The target is a heat-shock protein from the marine bacterium Pseudoalteromonas. The binding site lies mostly on its beta strands, where an exposed backbone edge runs beside a hydrophobic patch and several positively charged side chains.

Target sequence: MKNSILLCLMCVLMACSSTGKVTREQLKHSHWQLAQVDGRLVTEALPIEIEFLDALQVVGFAGCNRFFAEGNMASETLKLSQLGMTRKSCGDVLDAREMQFLDMLQQGVTVTIQNNKLHLNGQQTWQFKALDAEPLTN

The starting design is an 80-residue minibinder: NNANDTFRINLEIDEDDGVTMEEEEGEVSDEGQYITYRQAYEDLGEFMEDASPARRERIEELREEARERMEELRRRIERQ

Folding the sequences together gives this model.
């Protein structure tokens, strides 16, 4: 009797925590790699990456240079500020994509997470896959 | 002016084995500066992979400089 009640409570709590809006807690300590832009697969050898830290600070790789920024989340809108980055050149194509990505994040994007994929929706829709540990066998 | 407000660490490699590391000032926290210097330290390490002995020596000097600035920033952050 007591064990059955406890199991039911735990199931309900888990279900409630998995729905709704993207929260700071969902982003905290997560690491993502770019897979698509506007539905087109990314083919670069070194795709863009973004990692969310405590206090929603952001570090990442923008295609050529690595960067740091302060993240601010109001409702479902993420906006980066106080950007710090290295500056080296990787050619016009990668440099342009880097600027496009960081400019969009500085303007602000709508954030959604579905099926363990991160979507940053601004002028374009950038879809990321999670960089999780490999699943356990069995 | 977001472009002028970015803290940057410019890493340039010259044809004559010259390597430079120069900062552009921007509005970024001490923590952000620390992380940016750490990123520069790592990028400099990648430049060493096919570097001549002279270029490698110069890169090692710049990596030590970046590490020293990181230590100064770490101490400043701890006092806050």
């Amino acid at each position: 009797m007591k064990n059955s009640i406890l199991l039911c409570l735990m199931c309900v709590l888990m279900a409630c925590s998995s729905t709704g809006k993207v929260t700071r807690e969902q982003l905290k300590h997560s690491h993502w790699q770019l897979a698509q832009v506007d539905g087109r697969l990314v083919t670069e050898a070194l795709p863009i990456e973004i990692e969310f830290l405590d206090a929603l600070q952001v570090v990442g790789f923008a295609g050529c240079n690595r960067f740091f920024a302060e993240g601010n989340m109001a409702s479902e809108t993420l906006k980066l500020s106080q950007l710090g980055m290295t500056r080296k050149s990787c050619g016009d194509v990668l440099d342009a994509r880097e600027m496009q990505f960081l400019d969009m994040l500085q303007q602000g994007v709508t954030v959604t997470i579905q099926n363990n994929k991160l979507h940053l929706n601004g002028q374009q829709t950038w879809q990321f896959k999670a960089l999780d540990a490999e699943p356990l066998t069995n | 002016n977001n472009a002028n407000d970015t803290f940057r660490i410019n890493l340039e490699i010259d044809e004559d084995d010259g390597v430079t590391m120069e900062e552009e000032e921007g509005e970024v926290s001490d923590e952000g500066q620390y992380i940016t210097y750490r990123q520069a330290y790592e990028d400099l390490g990648e430049f060493m992979e096919d570097a001549s002995p002279a270029r490698r020596e110069r890169i090692e000097e710049l990596r030590e400089e970046a590490r020293e600035r990181m230590e100064e920033l770490r101490r400043r952050i701890e006092r806050q």

All structures and outcomes here are computed predictions, and real binding may differ.

At the start, the binder's first strand pairs with the target's edge, through backbone hydrogen bonds from binder Phe7, Ile9 and Leu11 to target Leu83, Met85 and Arg87. The binder's first helix lies alongside, reaching from target Phe68 to the charged Arg66 and Lys88. Every substitution below is in the binder, and each mutant is built on and compared with the current lead, the best design so far.

## Thr36 to Ile

Thr36 sits in the first helix and rests against target Met85. With isoleucine here, the mutant is a better predicted binder and becomes the current lead.

Ile36 keeps the Met85 contact and also reaches target Phe67, Phe68, Gly84 and Thr86. Trading a hydroxyl for more hydrocarbon probably suits this largely nonpolar patch, enough to outweigh the loss of a salt bridge between binder Glu42 and target Arg66.

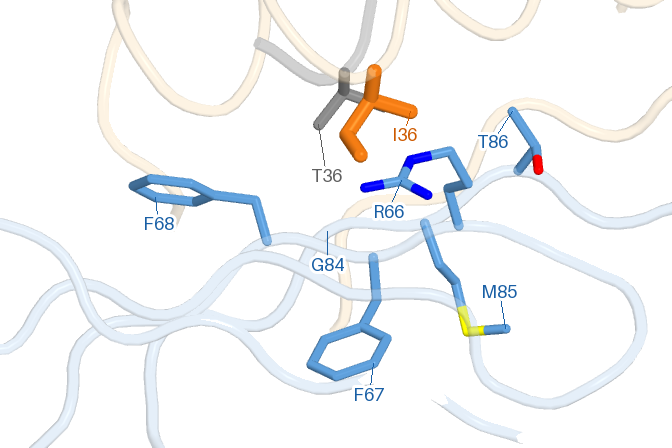
Thr36 (gray) to Ile (orange), with target Arg66, Phe67, Phe68, Gly84, Met85 and Thr86 in blue. Each close-up shows one of several predicted models, with close polar atoms joined by dashes; the text goes by what most predictions agree on, which may be fewer bonds.

## Ala3 to Arg and Phe47 to Leu

Ala3, in a loop, has no lasting contact with the target, while Phe47, in the first helix, grazes target Lys88. The mutant scores below the current lead and is dropped.

Neither new side chain settles against the target, and binder Val28 loses touch with target Gln82. These small shifts don't reveal which substitution is responsible.

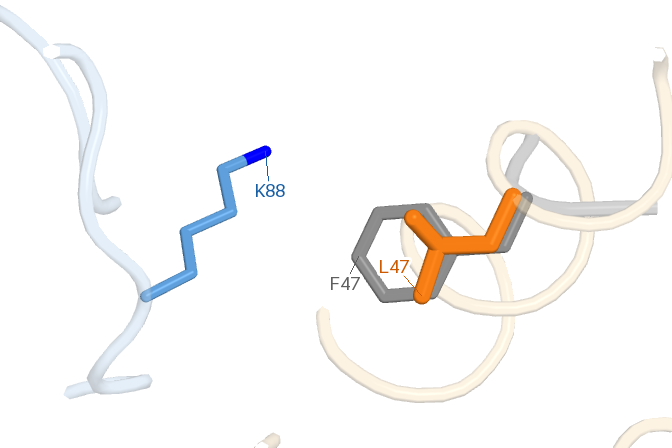
Phe47 to Leu, beside target Lys88.

## Val28 to Leu and Gly32 to Ser

Loop residue Val28 leans on target Phe68 and Gln82, and Gly32, in the first helix, just brushes Phe68. Changing both gives a far poorer predicted binder.

The mutant cannot be placed reliably on the target. Both substitutions add bulk near Phe68, so crowding is plausible, though their effects can't be separated.

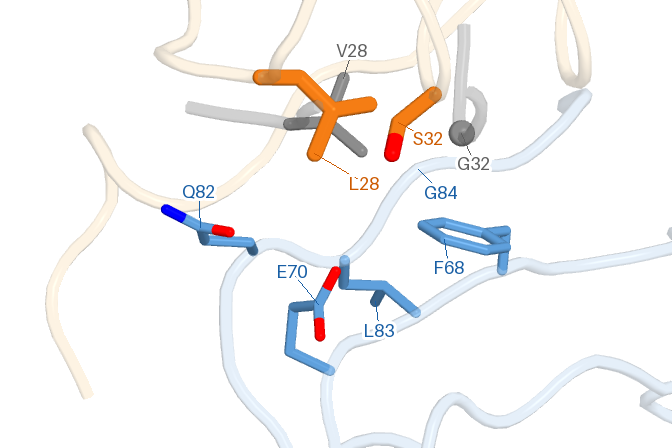
Val28 to Leu and Gly32 to Ser, near target Phe68, Glu70 and Gln82.

## Gln39 to Trp and Glu46 to Gln

Both positions are in the first helix, where Gln39 touches target Arg66 and Thr86 and Glu46 has no regular partner on the target. This mutant scores above the current lead, and both substitutions are carried forward.

Trp39 lies against target Arg66, Phe67 and Phe68, while Gln46 stays out of the interface. Binder Glu42 and Asp43 gain salt bridges to Arg66, although binder Phe7 loses contact with target Gly84, and Val28 with target Phe68 and Gln82. An aromatic ring plausibly suits these arginine and phenylalanine neighbors, but the paired change leaves the credit unassigned.

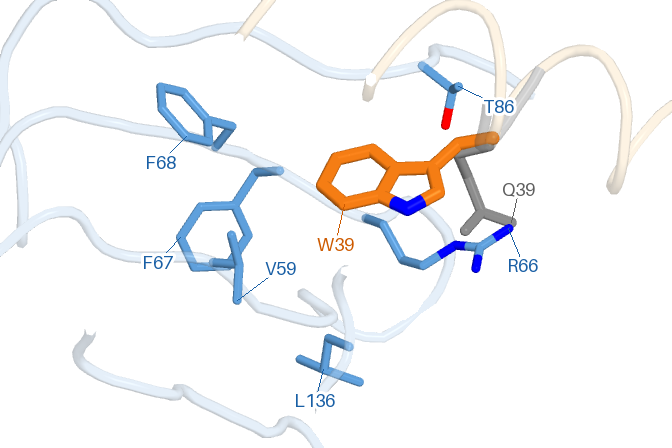
Gln39 to Trp, among target Arg66, Phe67, Phe68 and Thr86.

## Asn10 to Tyr and Ala40 to Gln

Asn10, on the first strand, makes light contact with target Arg87, as Ala40, in the helix, does with target Thr86. The double mutant scores far below the current lead.

No dependable complex emerges. Either larger side chain might disturb the fit, but the cause is unresolved.

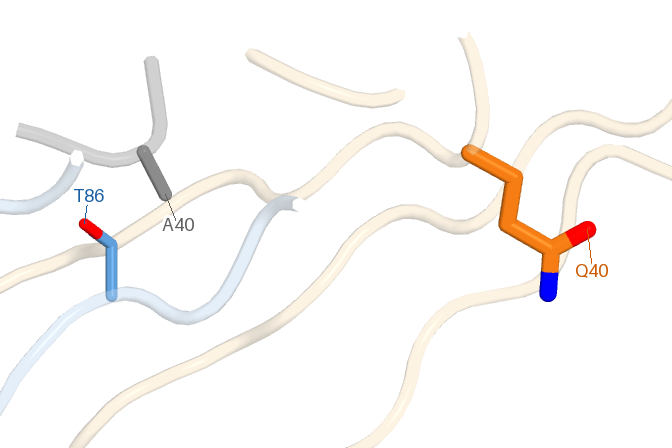
Ala40 to Gln near target Thr86, overlaid on the current lead's pose.

## Thr6 to Val

Thr6, in the loop just before the first strand, touches target Leu83 and Met85. The mutant scores about level with the current lead, so threonine stays.

Valine meets the same residues. The two side chains have similar shapes, which suggests that the hydroxyl matters little here.

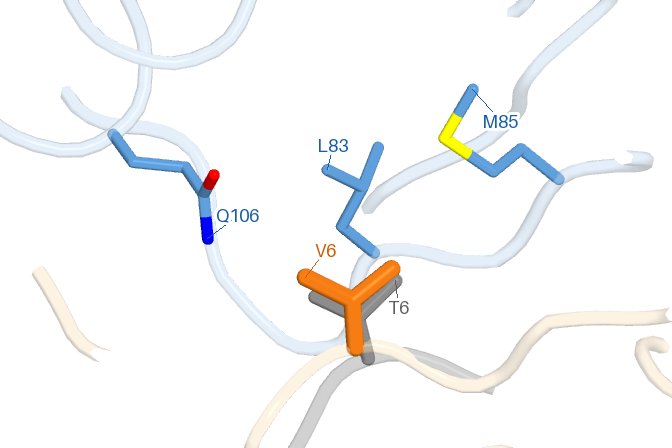
Thr6 to Val, with target Leu83, Met85 and Gln106.

## Ala40 to His

Ala40, which only skims target Thr86, now changes alone. The result is a much poorer predicted binder.

Its position on the target is uncertain. A histidine ring may be too large for the space between the helix and the target's strand.

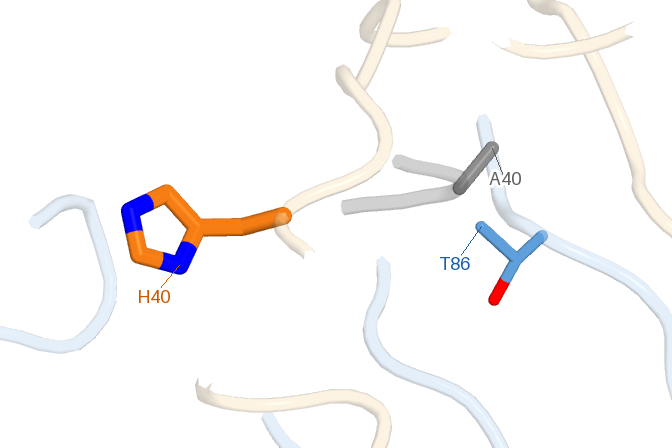
Ala40 to His beside target Thr86, laid onto the current lead's pose.

## Asp43 to Ala

From the first helix, Asp43 forms salt bridges with target Arg66 and Lys88 and also nestles against that lysine. With alanine, the design scores far below the current lead.

The prediction offers no trustworthy binding arrangement. The likely cause is the removal of a negative charge that ties the helix to both positive side chains.

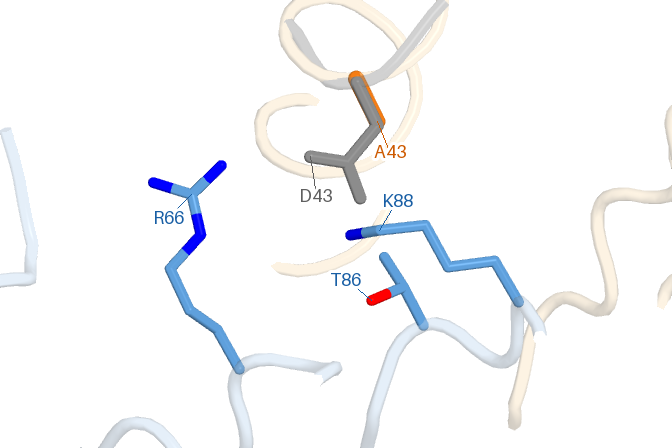
Asp43 to Ala, placed on the current lead's pose with target Arg66, Thr86 and Lys88.

## Ile36 to Arg

In the current lead, Ile36 covers target Gly84, Met85 and Thr86. Arginine in its place makes a far poorer predicted binder.

There is no well-defined complex to inspect. A long, charged side chain is probably costly to bury against this patch, which offers no negative partner.

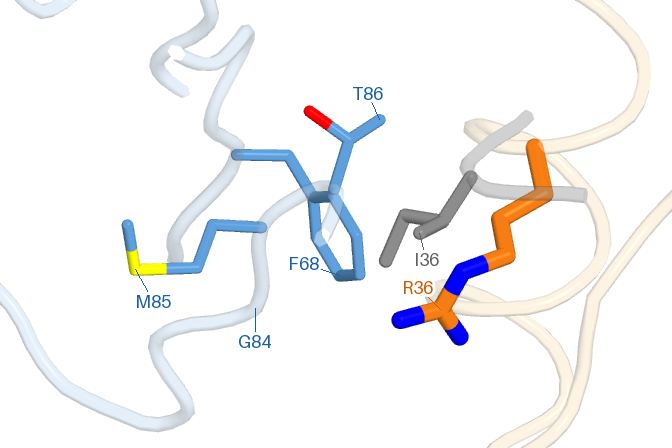
Ile36 to Arg, with target Phe68, Gly84, Met85 and Thr86.

## Ala40 to Gly

This substitution removes the methyl group from Ala40, the helix residue in glancing contact with target Thr86. The mutant scores far below the current lead.

It has no reliable placement on the target. Glycine's flexibility tends to destabilize helices, so, given the histidine result, alanine may suit this position by being both small and helix-friendly.

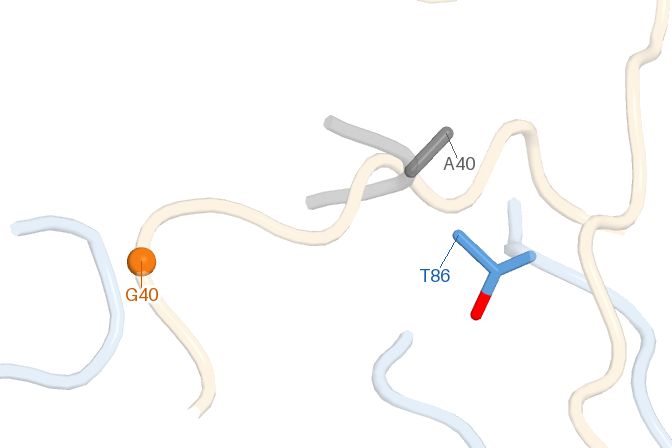
Ala40 to Gly near target Thr86, superimposed on the current lead's pose.

## Glu42 to Pro

Glu42 reaches from the first helix to form a salt bridge with target Arg66. The proline mutant is a much poorer predicted binder.

How it would dock is unclear. Proline removes the charge and lacks the backbone NH that a helix uses for hydrogen bonding, and either loss could matter.

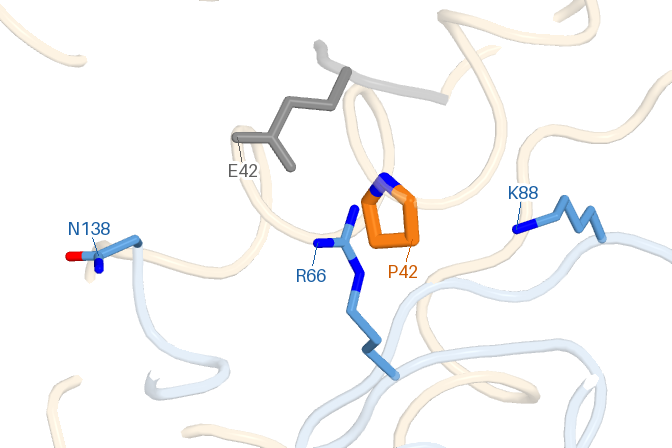
Glu42 to Pro, overlaid on the current lead's pose with target Arg66 and Lys88.

## Trp39 to Phe

Trp39 spreads across target Arg66, Phe67 and Phe68. Phenylalanine gives a better predicted binder, which takes over as the current lead.

Phe39 gives up Phe68 but stays against Arg66 and Phe67, and its backbone hydrogen-bonds to Arg66. Elsewhere, binder Phe7, Val28 and Ile36 regain contact with target Gly84, Phe68 and Phe67, respectively. The smaller ring seems to preserve aromatic packing while letting the rest of the binder settle closer.

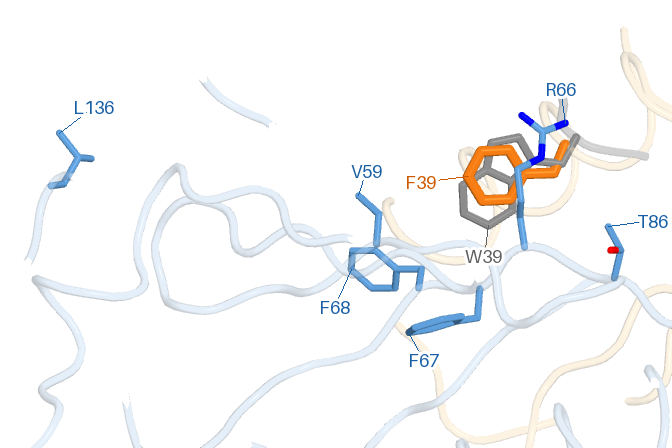
Trp39 to Phe, among target Arg66, Phe67, Phe68 and Thr86.

## Ile9 to Ala

Ile9, in the middle of the paired strand, shares backbone hydrogen bonds with target Met85 and Arg87. Trimmed to alanine, the design scores far below the current lead.

Ala9 only brushes target Met85 and Thr86. Binder Phe7 loses its backbone bond to Met85 and its contact with Gly84, and Thr6 comes away from Met85, though binder Asn10 gains a hydrogen bond to target Arg87. Alanine has the same backbone groups, so isoleucine's branched, strand-favoring side chain probably helps hold them in position.

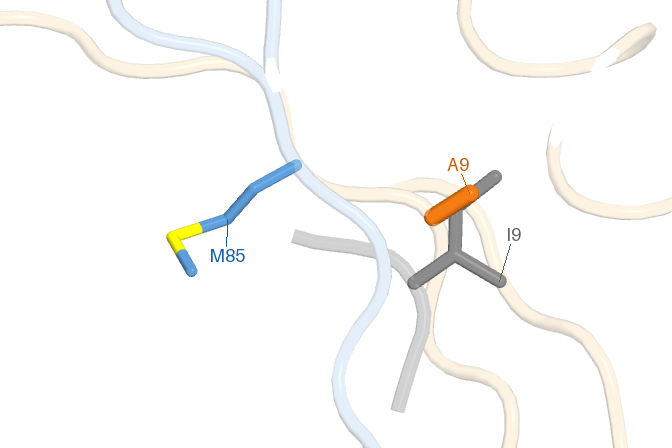
Ile9 to Ala, beside target Met85.

## Phe39 to Leu

Phe39 sits against target Arg66 and Phe67, with a backbone hydrogen bond to the arginine. Leucine yields a far poorer predicted binder.

Leu39 still touches Arg66 but loses Phe67 and the hydrogen bond, and binder Ile36 parts from target Thr86. Hydrophobicity alone appears insufficient, with a flat ring fitting better than a branched chain.

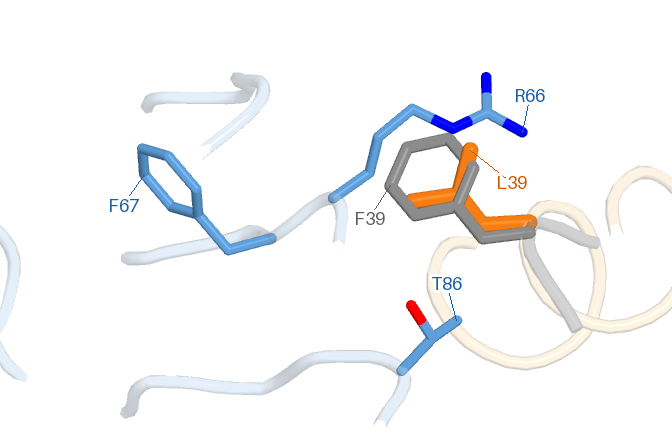
Phe39 to Leu, with target Arg66, Phe67 and Thr86.

## Glu42 to Lys

This substitution reverses the charge of Glu42, the helix residue that forms a salt bridge with target Arg66. The mutant scores far below the current lead.

No convincing complex is predicted. Lysine would be expected to repel Arg66, and since it fits helices well, the result suggests that the missing negative charge may have hurt the proline mutant too.

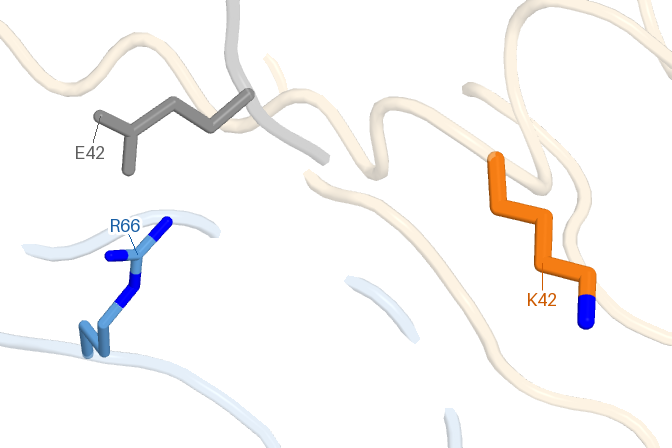
Glu42 to Lys beside target Arg66, laid onto the current lead's pose.

## Phe39 to His

Here a smaller, more polar ring replaces the one that meets target Arg66 and Phe67. The mutant scores below the current lead, so Phe39 stays.

His39 touches only Arg66, without the hydrogen bond. Binder Asn10 gains contact with target Arg87, while binder Phe47 loses target Lys88. The drop is milder than with leucine, perhaps because histidine keeps the flat shape.

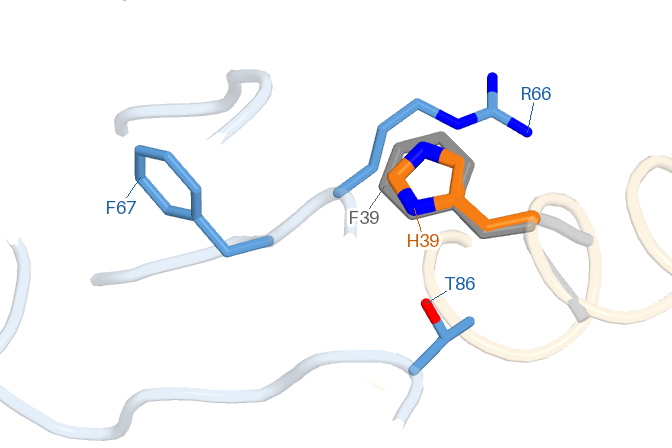
Phe39 to His, with target Arg66, Phe67 and Thr86.

## What this target wants

The best design overall combines Thr36 to Ile, Gln39 to Phe and Glu46 to Gln. It is a far better predicted binder than the start, with a confidently modelled interface.

Final sequence: NNANDTFRINLEIDEDDGVTMEEEEGEVSDEGQYIIYRFAYEDLGQFMEDASPARRERIEELREEARERMEELRRRIERQ

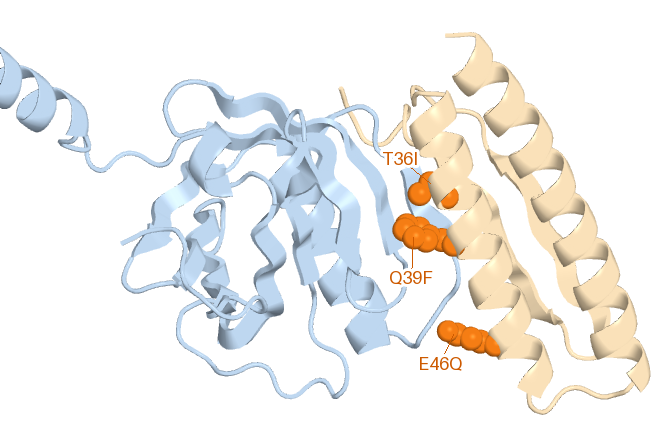
The whole final complex, with the target in pale blue, the binder in pale orange and the side chains that differ from the start as orange spheres.

The predictions favor a binder that pairs a strand with the target's edge from Leu83 to Arg87 and lays a helix beside it. Binder positions 7, 9 and 11 supply the backbone bonds, with isoleucine much preferred to alanine at 9. Position 6 accepts threonine or valine.

On the helix, they favor a hydrophobic isoleucine at 36 over the patch around target Met85, and an aromatic ring at 39 against target Arg66 and Phe67, phenylalanine being the best tried. Alanine suits position 40, while acidic side chains at 42 and 43 complement target Arg66 and Lys88.

The same predictions argue against arginine at 36, leucine or histidine at 39, bulk or glycine at 40, proline or a positive charge at 42, and losing the acid at 43. Enlarging positions 28 and 32 together, beside target Phe68, is also disfavored.